The target is a halobacterial output domain-containing protein from Halobellus, or possibly one domain of it.

Target sequence: MEYSPRPETVSGAVVSAVADAEDVSPLELTPLASVLDPDALDALFASDSMAIEEVRFDYEGYTVVIDDNRDVTLLE

Starting nanobody (VHH) sequence: QVQLVESGGGLVQAGGSLRLSCAASGRTISDLIIGWFRQAPGKEREIVGAINLKKGVEYYADSVRGRVTISRDYAQNTVYLQMNSLKPEDTAVYYCAASLDVDRLIALLESEYDYWGQGTQVTVSS

Predicted starting complex, target first:
């Protein structure tokens, strides 16, 4: 793994994880905003009032799984 | 108008599995956010999980960590809650609820749901 700075947001982490898996620049991906609201996704994980175990959605042919530590896992 | 009917509740031994059904009418489930809630005796009603069927976004609460899965059958217009490795603390009345606001990411608060089923009792014996 080359330098991969940790994104500050969950939505940024999702795009970075998929770009890495596809070995492309994030700019070559379908925009995340065309699938769901990235600001809403970030706000969901910024809330301290809900105990989240995980959130899942499809993006770029992967099932994206985001856990309670905000770690992104790609399944396909 | 949306009507929701839960089914599949009952008595099950600890460690067992149960699948709850939420049959919807009045609207296709592909235009709904469906939430699963439960209320144990003496406790506030809490979300278990939710799905935005238009966007395919799924949410699961930490209280059910790794033990539940939401699925759907569009032909039956039904959403399911599969519960595995059941524990006595899962004993509750389970409700499904629907929101029409499918352009939002997901709905996690009961106040965000306008349509509710009558509930189905799940009892997990030790």
């Amino acid at each position: 793994m080359e330098y991969s700075p940790r994104p500050e947001t969950v939505s940024g982490a999702v795009v970075s994880a998929v770009a890495d898996a596809e070995d492309v620049s994030p700019l070559e991906l379908t925009p995340l905003a065309s699938v769901l609201d990235p600001d809403a996704l970030d706000a969901l994980f910024a809330s301290d009032s809900m105990a989240i175990e995980e959130v899942r959605f499809d993006y770029e042919g992967y099932t994206v799984v985001i856990d309670d530590n905000r770690d992104v896992t790609l399944l396909e | 108008q949306v009507q929701l009917v839960e089914s599949g509740g009952g008595l099950v031994q600890a460690g067992g599995s149960l699948r709850l059904s939420c049959a919807a009418s009045g609207r296709t489930i592909s235009d709904l956010i469906i939430g699963w809630f439960r209320q144990a005796p003496g406790k506030e009603r809490e979300i278990v999980g939710a799905i935005n069927l238009k966007k395919g976004v799924e949410y699961y609460a930490d209280s059910v960590r790794g033990r539940v899965t939401i699925s759907r059958d569009y032909a039956q217009n039904t959403v399911y809650l599969q519960m595995n490795s059941l524990k006595p603390e899962d004993t509750a009345v389970y409700y499904c609820a629907a929101s029409l606001d499918v352009d939002r990411l997901i709905a996690l608060l009961e106040s965000e749901y306008d349509y509710w089923g009558q509930g189905t009792q799940v009892t997990v014996s030790s």

Residues are numbered sequentially along each chain, without an antibody numbering scheme. All structures and binding outcomes here are computational estimates, and none has been measured.

The starting design lies along a target strand. Binder E58 in CDR2 forms a backbone hydrogen bond with target R56, and framework residues Y60 and D62 continue the pairing with target E53, E54 and A51. Binder Y59 rests against target I52 and hydrogen-bonds to the backbone of A51. Framework R65 makes a salt bridge with target D68, which also lies near the like-charged binder D62.

CDR3 covers a hydrophobic patch on the target, with binder L105 against L36 and the helical residues A40, L41 and L44, and binder L108 against L44 and M50. Each trial changes the reference, the best design so far, which at first is this starting nanobody.

## Trial 1

G56K in CDR2 decreases predicted affinity. The glycine only grazes target R56 and F57, and the lysine adds just a faint contact with target D58, without a salt bridge. A positive charge near target R56, or the loss of glycine's backbone freedom, may account for the cost. The reference stays.

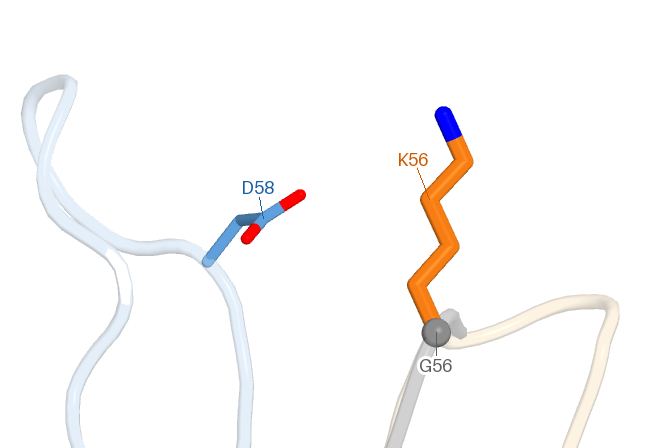
G56K beside target D58, with the old side chain in gray, the new one in orange and target residues in blue. Dashes in these pictures mark polar contacts in a single prediction; a bond that most other predictions lack is treated as absent in the text.

## Trial 2

G56A, Y59L and L105P together bring a large predicted loss. Binder A56 remains peripheral, while L59 touches target I52 and V55 but lacks the tyrosine's hydrogen bond. In CDR3, P105 keeps only target A40 from the patch that leucine covers.

Elsewhere, binder K55 gains a hydrogen bond to the backbone of target V35, and binder V57 settles against target F57. The lost hydrophobic coverage plausibly outweighs these additions, though the changes cannot be judged separately.

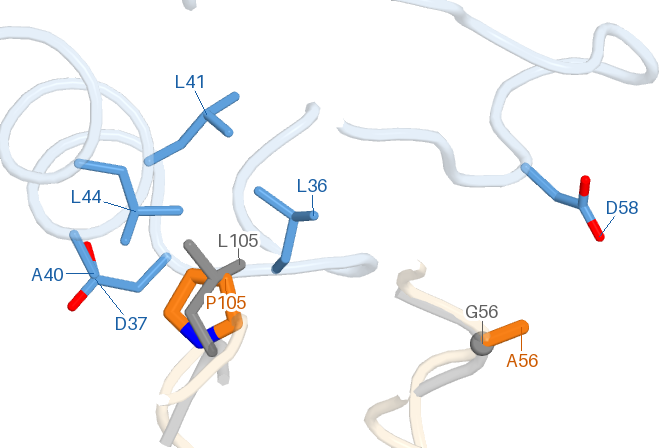
L105P and G56A with target L36, D37, A40, L41, L44 and D58.

## Trial 3

With K55P, V57I and A107P, predicted affinity decreases. Binder I57 sits more firmly against target V55 and F57 than valine does, P55 skims target V35 and L36, and position 107 stays off the interface. These contacts do not explain the loss, although prolines could constrain both loops unfavorably.

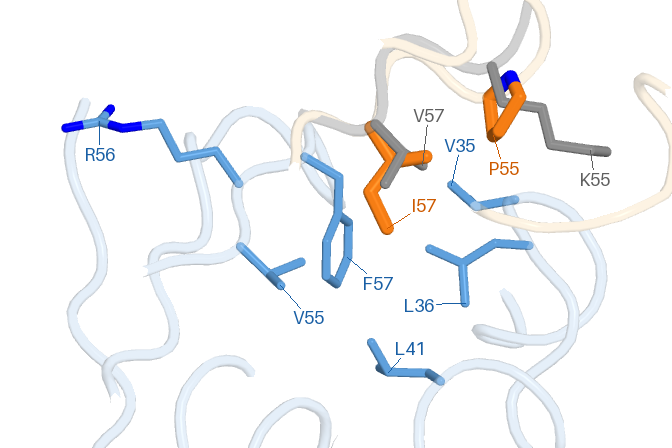
V57I and K55P near target V35, L36, L41, V55, R56 and F57.

## Trial 4

Combining Y59W, L105F and L108Q gives a large predicted loss. The variant cannot be placed reliably on the target, so its contacts are unknown. Larger rings replace the side chains facing target I52 and the helical patch, and a polar amide replaces the leucine against target L44 and M50. Crowding or weaker hydrophobic contact could be responsible.

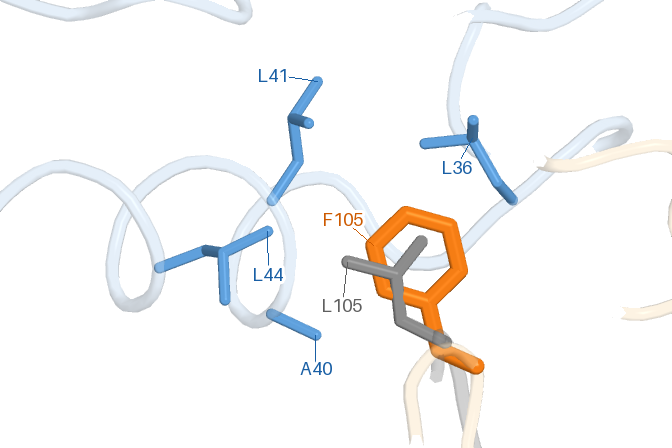
L105F with target L36, A40, L41 and L44.

## Trial 5

Predicted affinity falls sharply with V57M, V102T and I106L. Binder M57 makes closer contact with target V55 and F57, T102 stays clear of the target, and L106 brushes target L44 much as isoleucine does. Nothing in these contacts accounts for so large a drop, and the reference is kept.

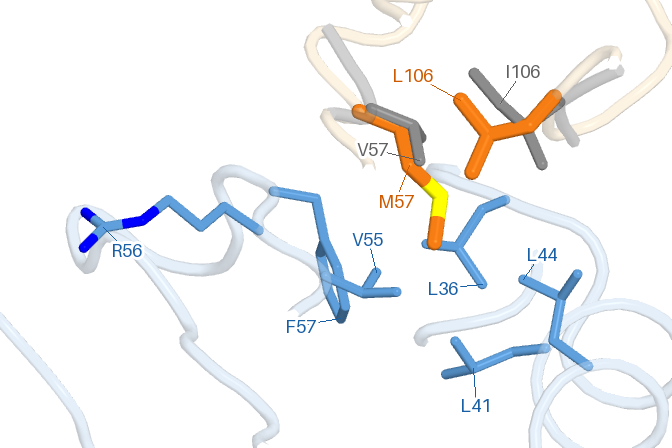
V57M and I106L near target L36, L41, L44, V55, R56 and F57.

## Trial 6

G56T, E58N and I106P produce a large predicted loss. No dependable binding arrangement emerges. In the reference, binder E58 pairs with the backbone of target R56, while G56 and I106 touch the target only lightly. Threonine and proline both restrict the backbone and might distort their loops, but no single change can be blamed.

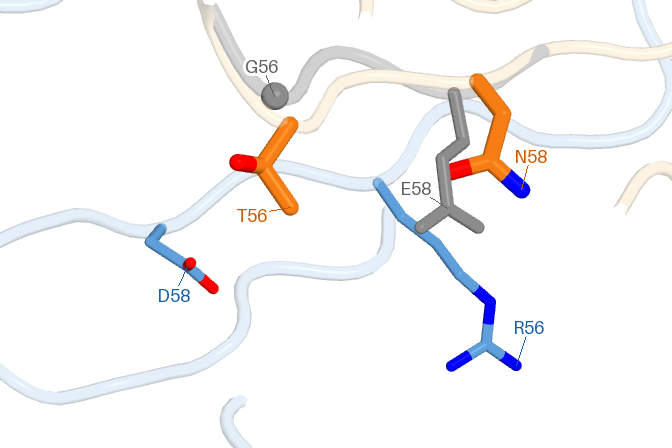
E58N and G56T beside target R56 and D58.

## Trial 7

L105A alone decreases predicted affinity steeply. The leucine spans target L36, A40, L41 and L44, whereas the alanine variant has no well-defined position on the target. A methyl group is probably too small to cover that patch, which suggests that this leucine anchors CDR3.

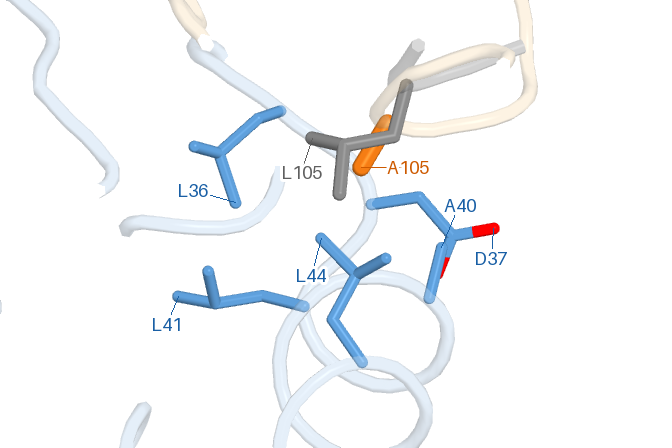
L105A with target L36, D37, A40, L41 and L44.

## Trial 8

For L105Y, the result is a large predicted loss. The model again gives no trustworthy placement. Tyrosine offers plenty of surface, but its rigid ring and hydroxyl may fit poorly where leucine nestles among target L36, A40, L41 and L44. Taken with alanine, this suggests a site selective for size and shape, and L105 stays.

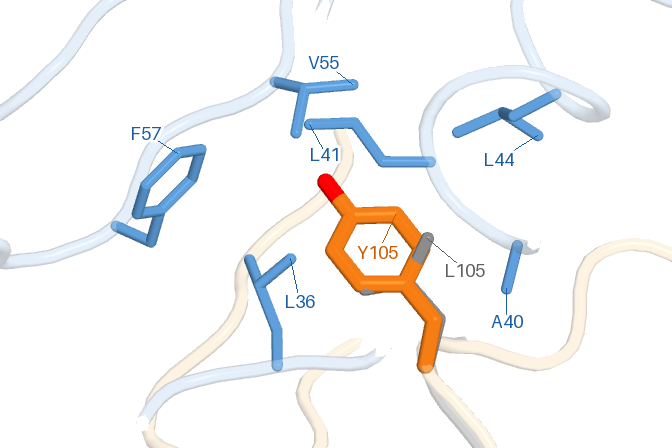
L105Y with target L36, A40, L41, L44, V55 and F57.

## Trial 9

Y59S in CDR2 increases predicted affinity. Serine gives up the tyrosine's hydrogen bond to target A51 and its close contact with I52, only brushing target I52, E54 and V55. Meanwhile, binder L108 shifts from target L44 to I52, and binder I106 closes against L44.

Removing the ring appears to let CDR3 settle into the hydrophobic surface, a benefit that seems to exceed the value of the hydrogen bond. The Y59S design becomes the reference.

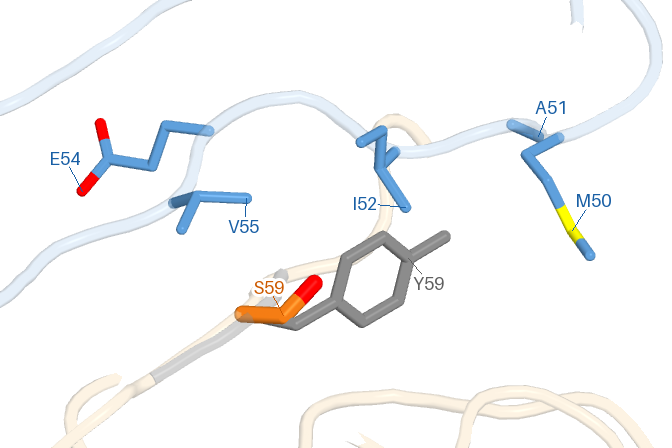
Y59S with target M50, A51, I52, E54 and V55.

## Trial 10

G56E, L105M and L109R lead to a large predicted loss. Binder E56 remains at the edge of target R56 and F57. M105 retains target A40, L41 and L44 but loses L36, and R109 only skims target S49 and M50, where leucine rests against M50. Reduced hydrophobic contact or the loss of glycine could contribute, but their effects are not separable here.

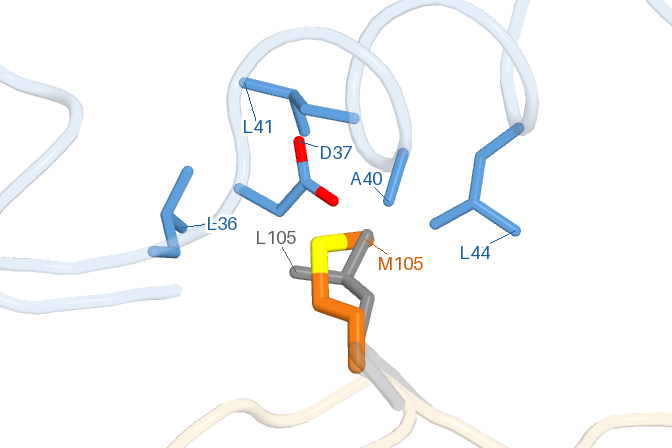
L105M with target L36, D37, A40, L41 and L44.

## Trial 11

E58D on its own causes a steep decrease in predicted affinity. Aspartate preserves both the negative charge and the backbone hydrogen bond with target R56, and even adds close contact with that residue. The contacts therefore leave the loss unexplained. One possibility is that aspartate, generally less suited to strands than glutamate, weakens the paired segment. Binder E58 is retained.

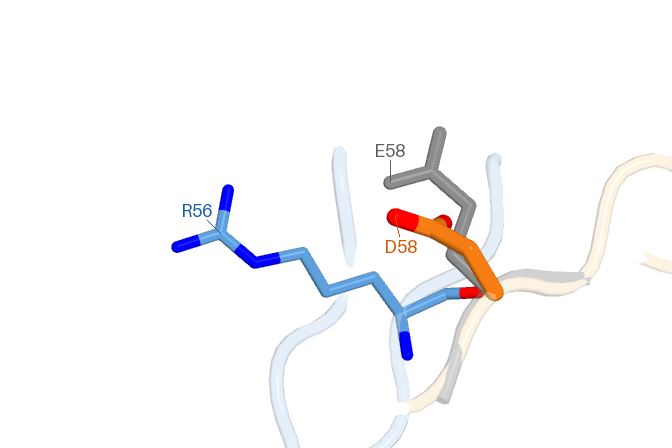
E58D beside target R56.

## Trial 12

L105S, I106R and L108F together yield a large predicted loss. The complex is too uncertain for new contacts to be read. In the reference, these CDR3 residues cover the target's helical patch along with M50 and I52. Introducing a small polar group, a charge and a bulky ring at once probably spoils that hydrophobic fit.

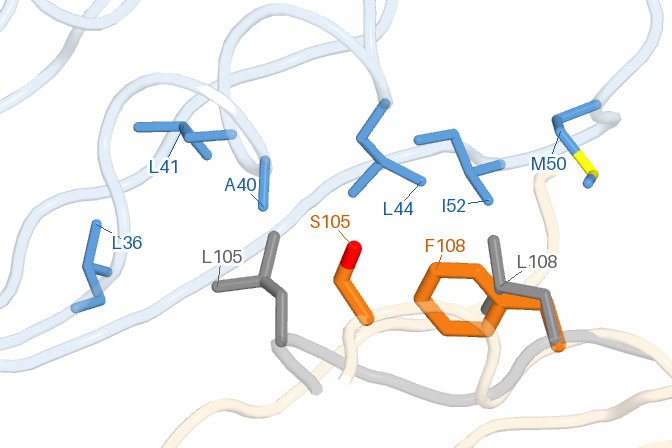
L105S and L108F, with the variant laid onto the earlier design's pose, near target L36, A40, L41, L44, M50 and I52.

## Trial 13

The single change V57L lowers predicted affinity. Valine lightly touches target L36, V55, R56 and F57, while leucine presses more closely against target V55 and F57. Isoleucine and methionine make the same contacts in earlier variants that also fall behind. Closer contact with the strand alone is apparently not enough, though the source of the penalty is unclear.

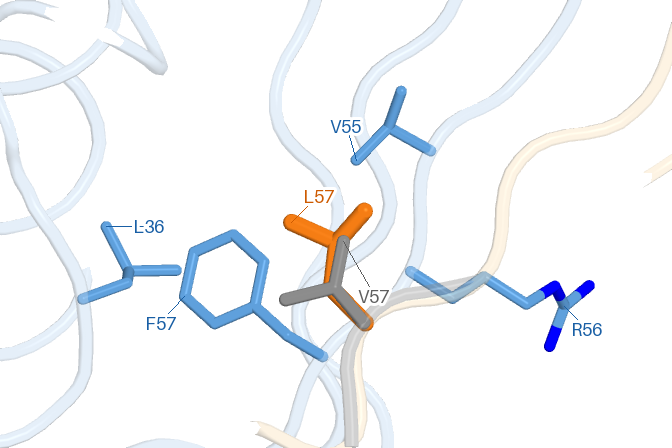
V57L with target L36, V55, R56 and F57.

## Trial 14

A predicted loss follows S59T, L108Y and L109I. Binder T59 fits more tightly against target I52 and V55. Y108 keeps target I52 and exchanges M50 for L44, while I109 also lets go of M50. The added bulk at 59 and 108 may hinder the seating of CDR3, but this trial isolates neither.

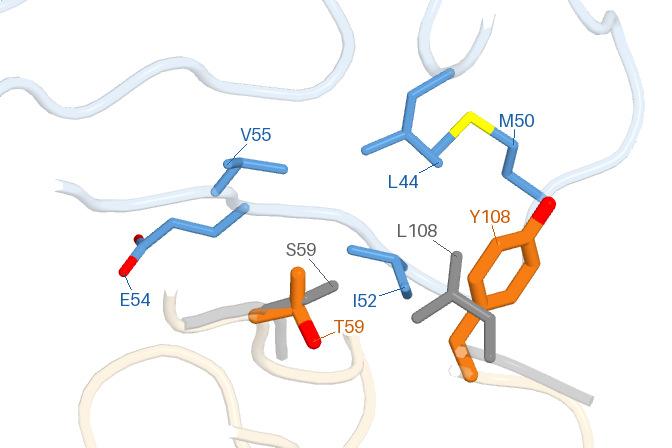
L108Y and S59T with target L44, M50, I52, E54 and V55.

## Trial 15

Predicted affinity decreases greatly with S59K. Serine sits lightly beside target I52, E54 and V55, whereas the lysine variant finds no convincing orientation. Despite the nearby acidic E54, a long charged side chain probably suits the hydrophobic space by I52 and V55 poorly. The reference keeps S59.

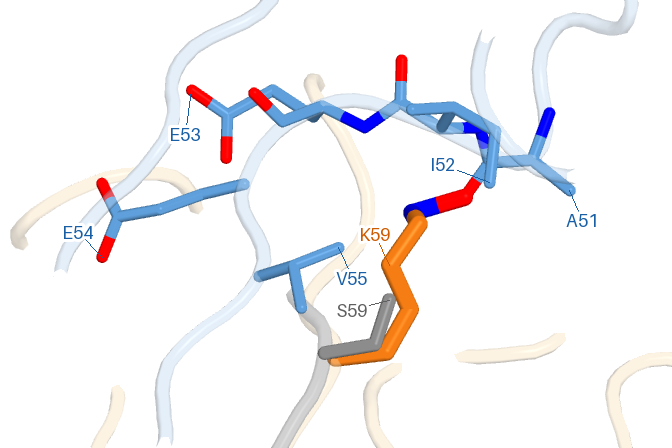
S59K with target A51, I52, E53, E54 and V55.

## Trial 16

K55I, V57F and L109R together bring a large predicted gain. Binder F57 lies against target V55 and F57 on the strand and also reaches L36, L41 and L44, bridging to the helical patch. Binder I55 adds light contact with target V35 and L36, and R109 leaves M50 without finding a lasting partner. Binder E58 draws closer to target R56, while L105 gives up target L44.

The ring's reach, which the aliphatic replacements lack, is the likeliest explanation, although no variant tests V57F alone. L109R appears in both this gain and the loss in trial 10, so its own effect is unresolved. All three changes enter the new reference.

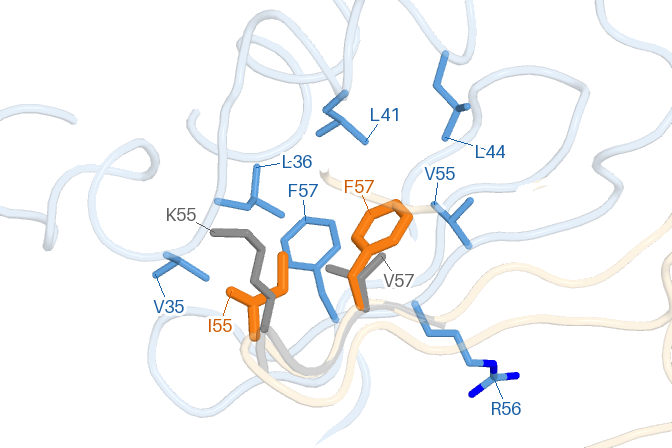
V57F and K55I with target V35, L36, L41, L44, V55, R56 and F57.

## Trial 17

With F57Y, S59A and L105D, there is a large predicted loss. Binder Y57 keeps most of the phenylalanine's contacts but loses target L44, and A59 touches the target as lightly as serine. D105 leaves target A40 and L41, staying by L36 and hydrogen-bonding to the backbone of D37. Placing polar groups on the hydrophobic patch, including a carboxylate beside the acidic D37, probably costs more than that bond returns.

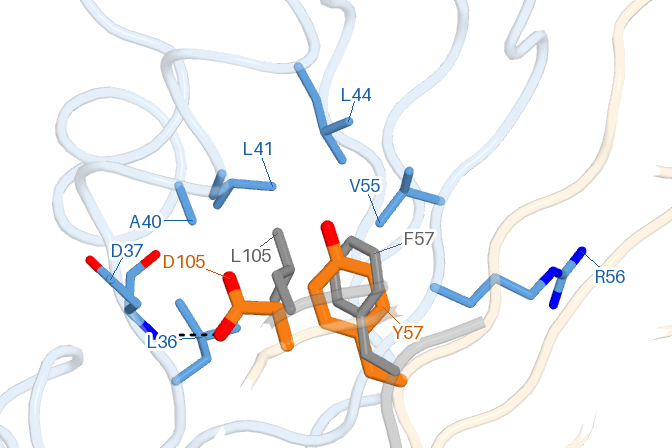
F57Y and L105D with target L36, D37, A40, L41, L44, V55 and R56.

## Trial 18

L105V decreases predicted affinity. The shorter side chain touches target D37 and A40 but no longer reaches L36 or L41, and binder E58 loses its close contact with target R56. Valine keeps the hydrophobic character but seems to lack the length this site needs. The reference is unchanged.

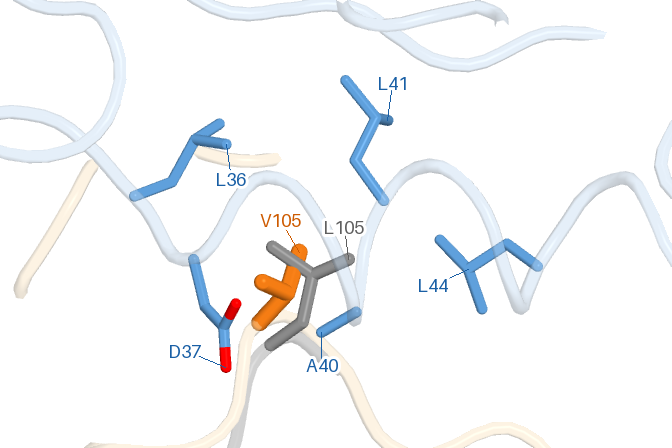
L105V with target L36, D37, A40, L41 and L44.

## The final design and the target's preferences

The best design is the one from trial 16, carrying K55I, V57F, Y59S and L109R. It shows a large predicted gain over the start, and its interface is modelled with confidence.

Final sequence: QVQLVESGGGLVQAGGSLRLSCAASGRTISDLIIGWFRQAPGKEREIVGAINLKIGFESYADSVRGRVTISRDYAQNTVYLQMNSLKPEDTAVYYCAASLDVDRLIALRESEYDYWGQGTQVTVSS

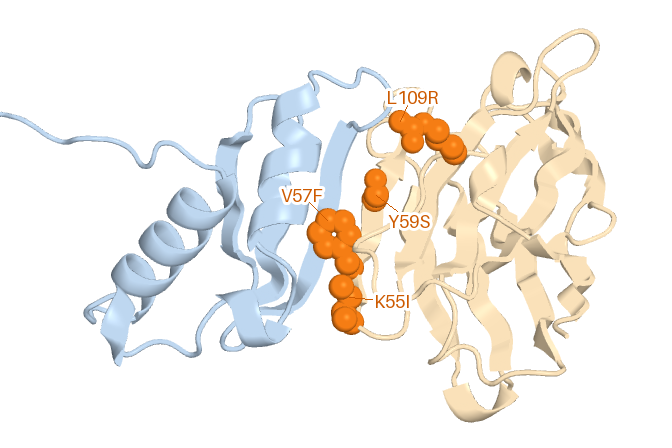
The whole final complex, with the target in pale blue, the binder in pale orange and side chains that differ from the start as orange spheres.

The predictions favor a binder that pairs with the target's strand while filling the hydrophobic surface beside it. Binder E58, Y60 and D62 supply backbone hydrogen bonds to target R56, E53, E54 and A51, and binder R65 forms salt bridges with target E53 and D68. Glutamate is clearly preferred to aspartate at 58, while the framework positions are untested.

On the hydrophobic surface, the predictions favor leucine at binder position 105, against target L36, A40 and L41. Alanine, valine and tyrosine each lower predicted affinity on their own. Phenylalanine at binder position 57 links the target's strand to its helical patch, although its support comes from a combined change. A small serine at 59 seems to leave room for binder I106 and L108 to meet target L44 and I52.

The predictions argue against bulk or positive charge at binder position 59 and, less directly, against polar groups on the hydrophobic patch. Every variant that replaces G56 or introduces a proline also fares worse, mostly alongside other changes. An extra hydrogen bond or closer contact does not by itself ensure a predicted gain, and the designs that fare best combine strand pairing with well-fitted hydrophobic side chains.